# A nanobody against a Rhodococcus quinol monooxygenase

An arginine projects from a helix of the target, a putative quinol monooxygenase from Rhodococcus, toward the nanobody's CDR3. Nearby lie a strand with accessible backbone and a helical surface that mixes polar and hydrophobic residues. Every structure and binding outcome here is a computed prediction, with no affinity measurements behind it.

Target: MTVTTLARYEVDAESLQGVLDALLVAARLTRAEAGNLYFHAYVTDNDSIVLLEGWESQASLDEHRRTDHFQDVILGEIAPRLVSRAVETLHPAFEGEFS

Starting nanobody: QVQLVESGGGSAQPGGSLRLSCAVSGSITSIEAAGWFRQAPGKQRELVARIYGSKDKPNYADSVKGRFTISRDNGWNTVYLQSNSLKPEDSAVYYCNVDADYDSDDYDRMYWGQGTQVTVSS

Modelled complex:
Amino acid sequence: MTVTTLARYEVDAESLQGVLDALLVAARLTRAEAGNLYFHAYVTDNDSIVLLEGWESQASLDEHRRTDHFQDVILGEIAPRLVSRAVETLHPAFEGEFS
Amino acid sequence: QVQLVESGGGSAQPGGSLRLSCAVSGSITSIEAAGWFRQAPGKQRELVARIYGSKDKPNYADSVKGRFTISRDNGWNTVYLQSNSLKPEDSAVYYCNVDADYDSDDYDRMYWGQGTQVTVSS
């Protein structure tokens, strides 16, 4: 069963570009993972970063969290530069018809 | 809910030592990273020391390398900062920070303590 996640990173304005630079590296590596369906990154009008991710299964998402680019880039480089980090799991609003 | 309580701050002489502790309580599936940040008056909050990832990789600010050591107990109930060879420049409010592996019911991943003051006399 596919898993969809929404992440929100809050970051001080002076850190935004540095975080985006590191995130681009992480995004390229994440999109290359066999279980990744998509990885979309957005910046809001208030300079928050939003990530929308699709995964083939919970096992694929669990494997993603064990990768070097998650451990070293997301946890090691990006997270210490954030003011806050939130993640939630999303479910299709229209099961079976538009999934 | 996750709560972080810092202790061990206070006053020290140059060259002295303090051991900061961060008690972590609440419902967490697991912790992915924990560390210490500090903020001096008029300055931005800066990383001091952090343990992250499945291999407990350490990360230290250049200004504290060789003087400060971060550690934790099994189970992430307490995170420690052993602060040796203290300098006046180390004076700041020290904040504990935890990045939790998320619980399905919890949005926030980052938790911060209230801070503990470290003052090193000049």
């Amino acid at each position: 069963m596919t898993v969809t996640t929404l992440a929100r990173y809050e970051v001080d304005a002076e850190s935004l570009q540095g975080v985006l630079d590191a995130l681009l590296v992480a995004a390229r590596l994440t999109r290359a993972e066999a279980g990744n369906l998509y990885f979309h990154a957005y910046v809001t009008d208030n300079d928050s970063i939003v990530l929308l991710e699709g995964w083939e299964s919970q096992a694929s998402l669990d494997e993603h969290r064990r990768t070097d680019h998650f451990q070293d880039v997301i946890l090691g480089e990006i997270a210490p530069r954030l003011v806050s980090r939130a993640v939630e799991t999303l479910h299709p609003a229209f099961e079976g018809e538009f999934s | 809910q996750v709560q972080l309580v810092e202790s061990g701050g206070g006053s020290a002489q140059p060259g002295g030592s303090l051991r900061l502790s961060c008690a972590v309580s609440g419902s967490i599936t697991s912790i992915e990273a924990a560390g210490w940040f500090r903020q001096a008056p008029g300055k931005q909050r800066e990383l001091v020391a952090r343990i992250y990832g499945s291999k407990d990789k350490p990360n230290y600010a250049d200004s504290v390398k060789g003087r400060f050591t971060i550690s934790r107990d099994n189970g992430w109930n307490t995170v420690y900062l052993q602060s040796n060879s203290l300098k006046p420049e180390d004076s700041a409010v020290y904040y504990c920070n935890v990045d939790a592996d998320y619980d399905s019911d919890d949005y926030d991943r980052m938790y911060w303590g209230q801070g503990t003051q470290v003052t090193v006399s000049s």

Numbering is sequential along each chain and follows no antibody scheme. Mutations are always in the binder, and each variant is built from the running best and compared with it.

## CDR2 at the helix, CDR3 at the strand

N59V replaces a CDR2 asparagine that only grazes the target's Gly76. The result is a predicted loss in binding, and the starting design remains the running best. Val59 holds no lasting contact with the target, and so small a change in contacts does not explain the loss.

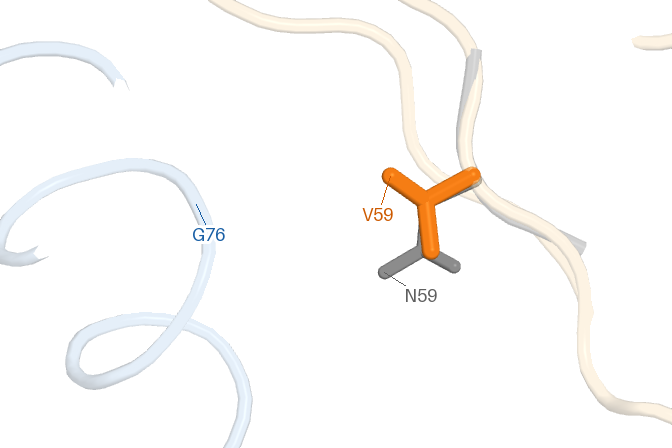
N59V near target Gly76, with the old side chain gray, the new one orange and target residues blue. Here and below, any dashes link polar atoms that lie close in one sampled model; the text goes by what most predictions agree on, which may be fewer bonds.

Y107N changes a CDR3 tyrosine that pairs its backbone with target Val87 and rests against Glu88. This mutation is predicted to improve binding and is carried forward. Asn107 keeps both interactions and adds packing against Val87, while binder Met110 now reaches target Ala79. The smaller side chain may let the loop settle closer to the strand.

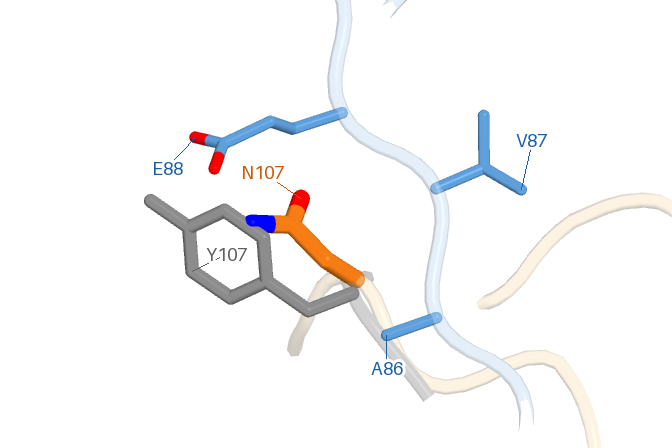
Y107N beside target Ala86, Val87 and Glu88.

The next variant combines R50Q, Y52S and N107D. Binder Arg50 hydrogen-bonds to the backbone of target Leu75 and lies against Pro80; Tyr52 covers Gln71, Leu75 and Gly76; Asn107 sits at the strand. By the model, this variant is far less likely to bind, and it is dropped. It cannot be placed reliably on the target, so no mutation can be singled out.

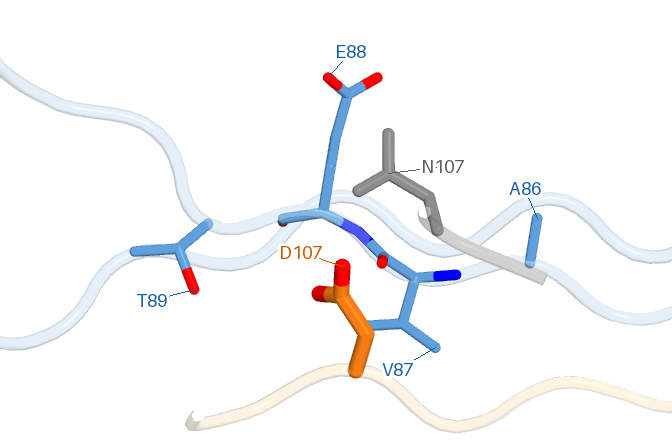
N107D near target Val87, Glu88 and Thr89, with the variant laid onto the earlier design's pose.

## Around Leu75 and Arg85

E32M and D108E come together. In CDR1, Glu32 touches target Leu75 and forms a salt bridge with Arg85, while CDR3's Asp108 brushes Arg85 and Ala86. The pair brings a predicted gain and joins the running best.

Met32 lies against target Phe70 and Leu75, a hydrophobic patch that plausibly suits it better than a carboxylate. Glu108, one methylene longer than aspartate, forms salt bridges with Arg65 and Arg85 and takes over the backbone pairing with Val87 from binder Asn107. Either mutation, or both, could account for the gain.

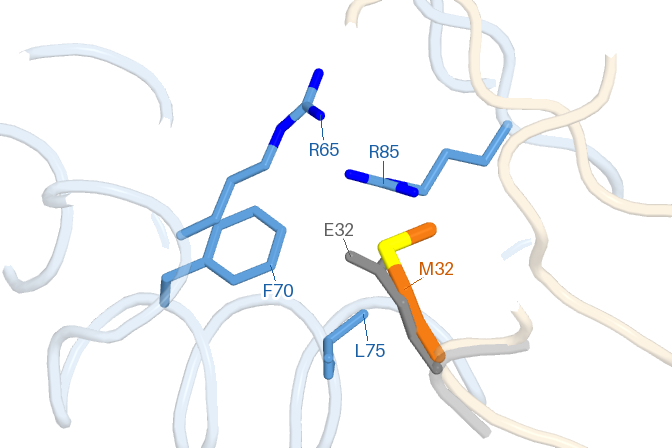
E32M among target Arg65, Phe70, Leu75 and Arg85.

## CDR2 against Gln71 and Asp72

Y52H, G53M and K57S alter the tyrosine lying across the target helix, a glycine skimming Gln71 and Leu75, and a lysine paired with Asp72. A large predicted loss follows, and the running best stands. His52 touches only Gln71, while Met53 and Ser57 find no stable partner. Binder Met32 loses Leu75, and Ser54 loses its backbone hydrogen bond to Gln71, suggesting that the loop as a whole sits less well.

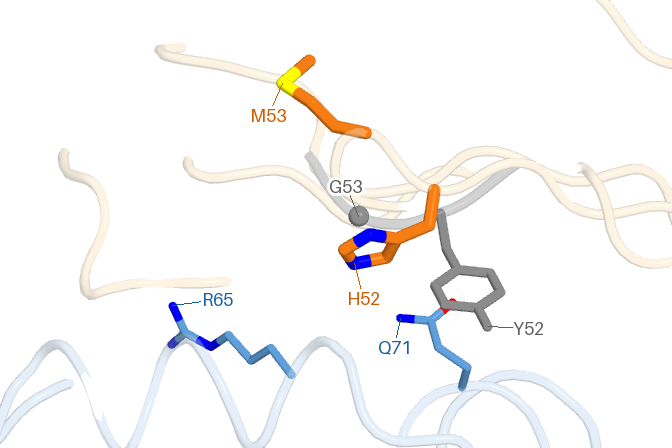
Y52H and G53M near target Arg65 and Gln71, with the old binder laid onto the new pose.

Y52N and G53N change the same tyrosine and glycine. They come with N107D, whose asparagine now touches target Glu88 and hydrogen-bonds to the Thr89 backbone. The combination is predicted to impair binding severely and is set aside. Asp107 keeps those contacts, and Asn53 hardly reaches Gln71. Asn52 hydrogen-bonds to Gln71 but leaves Leu75 and Gly76, and the Ser54 bond disappears. New polar contacts may be a poor substitute for a ring covering the helix.

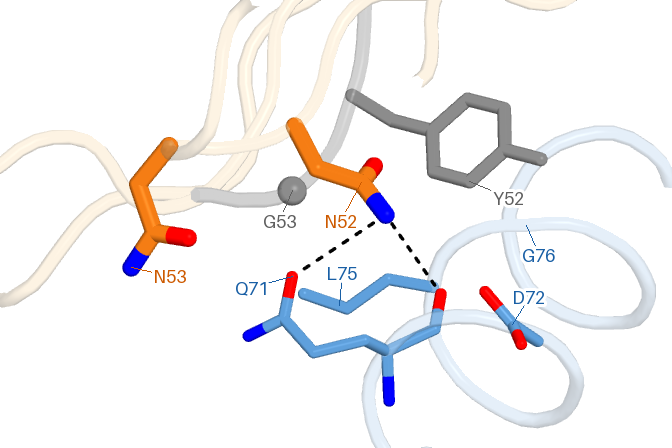
Y52N and G53N facing target Gln71, Asp72, Leu75 and Gly76.

Y52F alone removes just the hydroxyl from the ring that spans target Gln71, Leu75 and Gly76. The model makes binding much less likely, so tyrosine stays. Phe52 keeps Leu75 and Gly76 but loses Gln71. The Ser54 bond and the Lys57 salt bridge also go, although binder Lys55 pairs with target Asp68 and Asp72. The loss may reflect this rearrangement of the loop more than the hydroxyl itself.

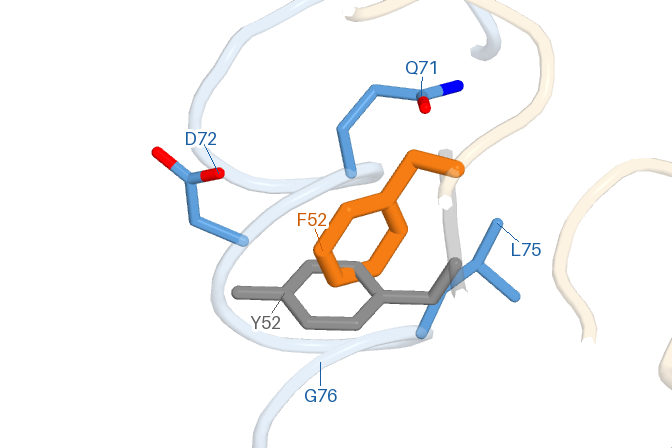
Y52F against target Gln71, Asp72, Leu75 and Gly76.

## CDR3 and the surroundings of Arg65

A100L enlarges a CDR3 alanine that has no persistent target contact. The predicted loss is large, and the mutation is discarded. No dependable binding geometry emerges, so contacts offer no explanation; leucine might crowd the loop's own structure.

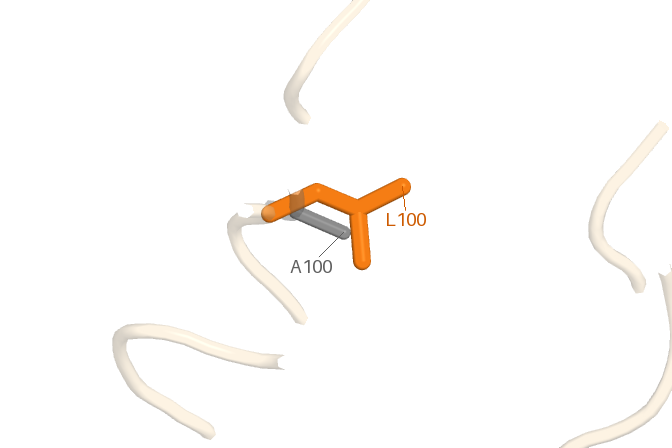
A100L, with no target residue close enough to be drawn.

K57R, D101I and D106G change the lysine paired with target Asp72 and two aspartates that form salt bridges with Arg65. Asp106 also hydrogen-bonds to target Gln58 and lies near the like-charged Asp62. This variant is more likely to bind, by the model, and becomes the running best.

Arg57 keeps the Asp72 salt bridge, Ile101 leans against Arg65, and Gly106 hydrogen-bonds to Arg65 through its backbone. With binder Glu108 already pairing with that arginine, further acids may add little, and removing Asp106 could relieve repulsion. The individual contributions remain unresolved.

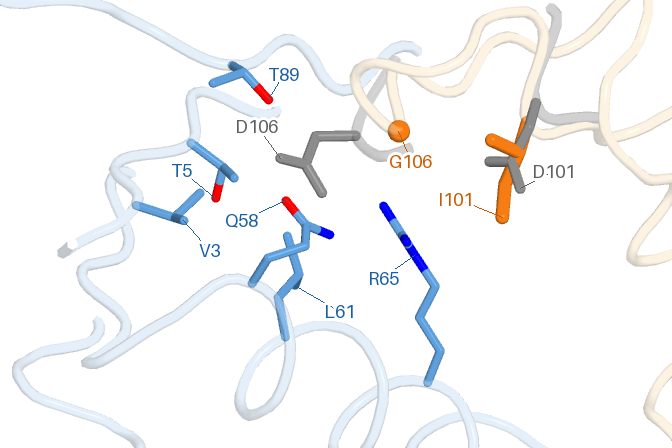
D106G and D101I near target Gln58, Leu61, Arg65 and Thr89.

## The helical face and the neighboring strand

Y52F returns alongside S54V, altering both the ring over the target helix and the serine whose backbone bonds to Gln71. Predicted binding is essentially unchanged, and neither mutation is kept. Phe52 again loses Gln71, but Val54 and binder Lys55 now touch it, with Lys55 also pairing with Asp68 and Asp72. Valine may compensate, though the background has also changed since Y52F was tried alone. The hydroxyl is evidently not always required.

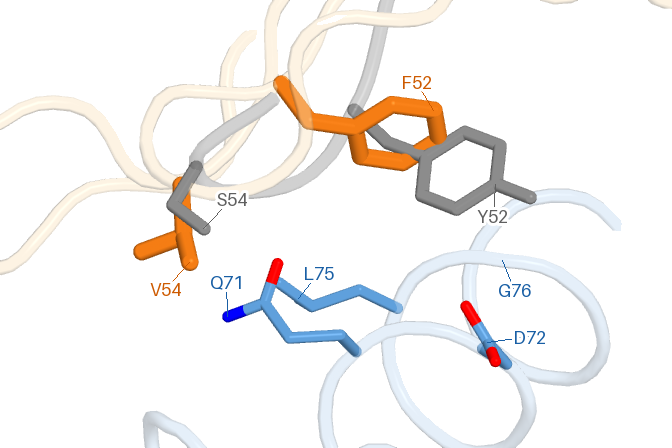
Y52F and S54V beside target Gln71, Asp72, Leu75 and Gly76.

Y52K, G106T and E108A replace that ring, the glycine bonded to target Arg65, and the glutamate bridging Arg65 and Arg85. Binding is predicted to suffer greatly, and the variant is rejected. Lys52 bonds to the Gln71 backbone and takes Asp72 from binder Arg57, but leaves Leu75 and Gly76. Thr106 adds contacts with Gln58 and Thr89, while Ala108 keeps Val87 without either salt bridge. The lost ring and lost charge are both plausible causes.

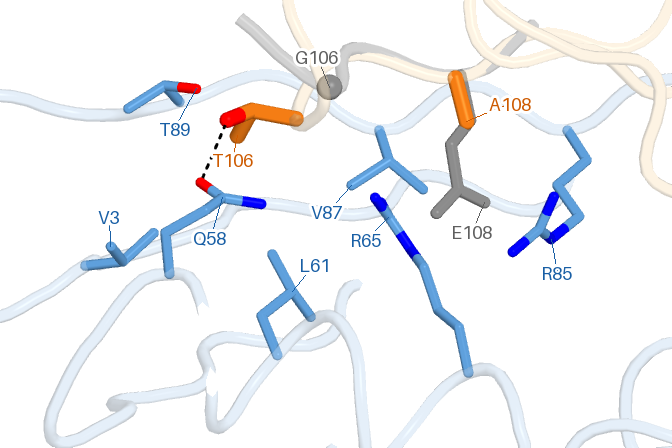
E108A and G106T near target Gln58, Arg65, Arg85, Val87 and Thr89.

R50N shortens the arginine that bonds to the backbone of target Leu75 and touches Pro80. The model sees no appreciable difference in binding, and Arg50 is retained. Asn50 only skims the helix, but binder Leu47 now meets Pro80 and Tyr52 hydrogen-bonds to target Asp72. Neighbors seem able to make up for the arginine.

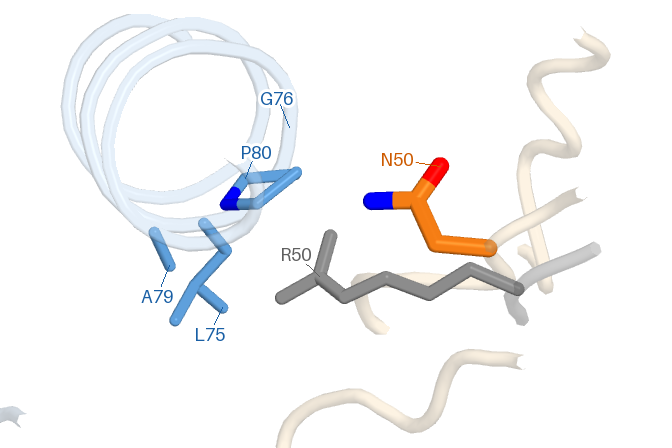
R50N near target Leu75, Gly76, Ala79 and Pro80.

R50I, N59S and N107L change the same arginine, the asparagine near target Gly76, and the asparagine at Glu88 and Thr89. Together they give a large predicted loss and are not adopted. Ile50 scarcely meets Leu75, Ser59 makes no lasting contact, and Leu107 keeps Glu88 without the Thr89 bond. Binder Met32, Gln44 and Ser54 also lose contacts, so the disturbance appears widespread.

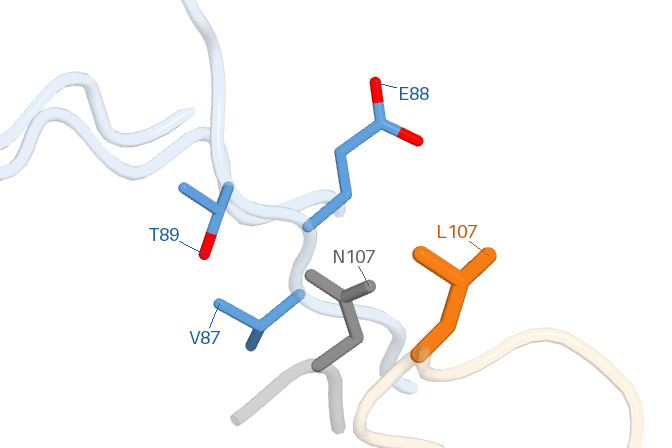
N107L along target Val87, Glu88 and Thr89.

S54R, R57K and I101L alter the binder's partners for target Gln71, Asp72 and Arg65, respectively. Predicted binding stays about level, leaving the running best in place. Arg54 preserves the backbone bond and touches Gln71 and Arg66, though the latter shares its charge. Lys57 keeps the salt bridge, and Leu101 has only slight contact with Arg65. Small gains and costs may cancel.

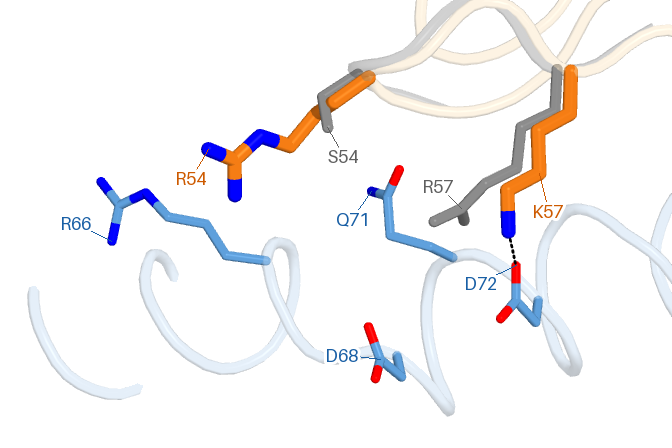
S54R and R57K near target Arg66, Asp68, Gln71 and Asp72.

## CDR1 beside Phe70 and Leu75

M32F, R57Y and E108L replace the methionine on target Phe70 and Leu75, the arginine paired with Asp72, and the glutamate between Arg65 and Arg85. This variant is far less likely to bind, by the model, and is abandoned. Its placement is too uncertain to assign contacts. Losing charge partners on both sides of the site could be responsible, as could the rigid ring at position 32.

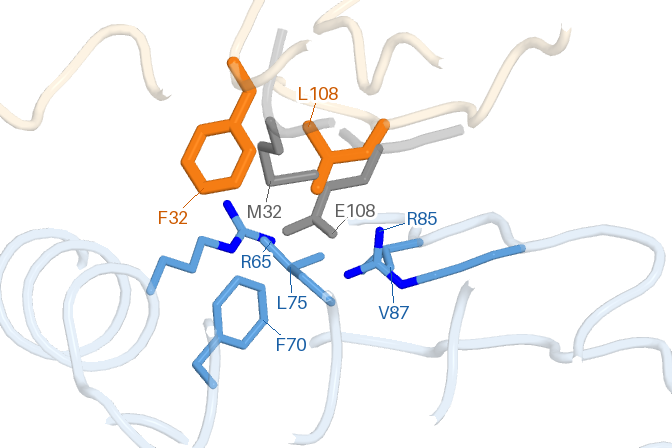
E108L and M32F near target Arg65, Phe70, Leu75, Arg85 and Val87.

I31V, M32L and G53A change an isoleucine with no regular target contact, the same methionine, and the glycine skimming target Gln71 and Leu75. These conservative mutations are predicted to impair binding sharply and are not kept. Leu32 makes only glancing contacts, Val31 and Ala53 make no lasting ones, and Ser54 loses its Gln71 bond. Branched leucine may fit less well than flexible methionine, or position 53 may have little room for a side chain.

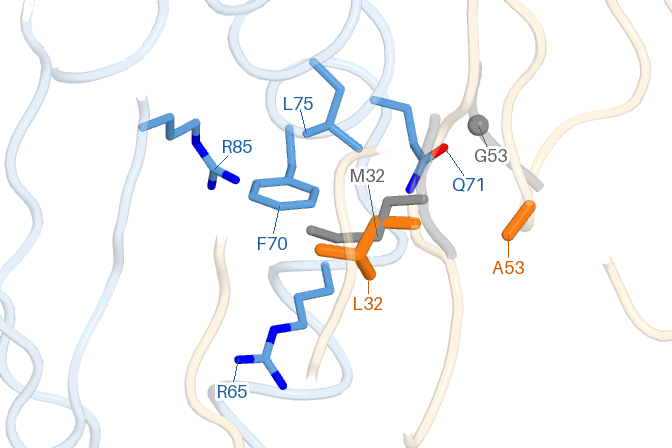
M32L and G53A near target Phe70, Gln71 and Leu75.

## The whole interface

The best design overall carries E32M, K57R, D101I, D106G, Y107N and D108E. It shows a large predicted gain over the start, and its interface is modelled with confidence.

Final nanobody: QVQLVESGGGSAQPGGSLRLSCAVSGSITSIMAAGWFRQAPGKQRELVARIYGSKDRPNYADSVKGRFTISRDNGWNTVYLQSNSLKPEDSAVYYCNVDAIYDSDGNERMYWGQGTQVTVSS

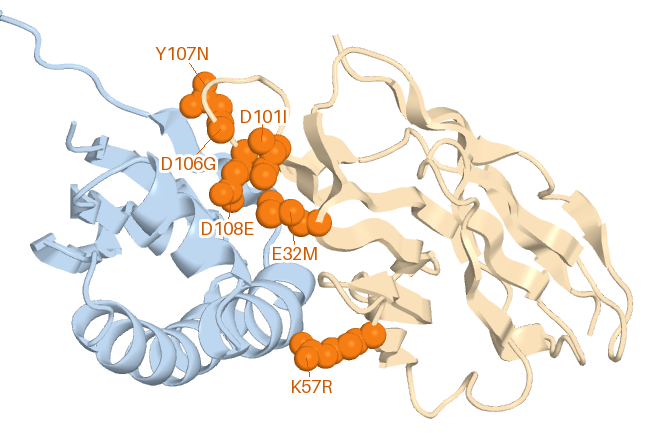
The final complex, with the target pale blue, the binder pale orange and side chains that differ from the start as orange spheres.

Along the target strand, the predictions favor CDR3 backbone pairing with Arg85 and Val87, a compact polar residue at binder position 107, and a glutamate at 108 that reaches both Arg65 and Arg85. Neutral residues at 101 and 106 suit that arrangement, though they were introduced together.

On the helical face, they favor methionine at 32 against target Phe70 and Leu75, an aromatic ring at 52 (most reliably tyrosine), contact from 54 to Gln71, and a positive residue at 57 for Asp72. Position 50 accepts arginine or asparagine. Binder framework residues Phe37, Gln44 and Trp112, never varied, meet target Pro80, Glu14 and Val83, respectively.

The predictions argue against leucine at binder position 100 and valine at 59. They also disfavor variants that enlarge Gly53, remove the aromatic ring at 52 or strip the charge from 108, although each of those changes was seen only in combination with others.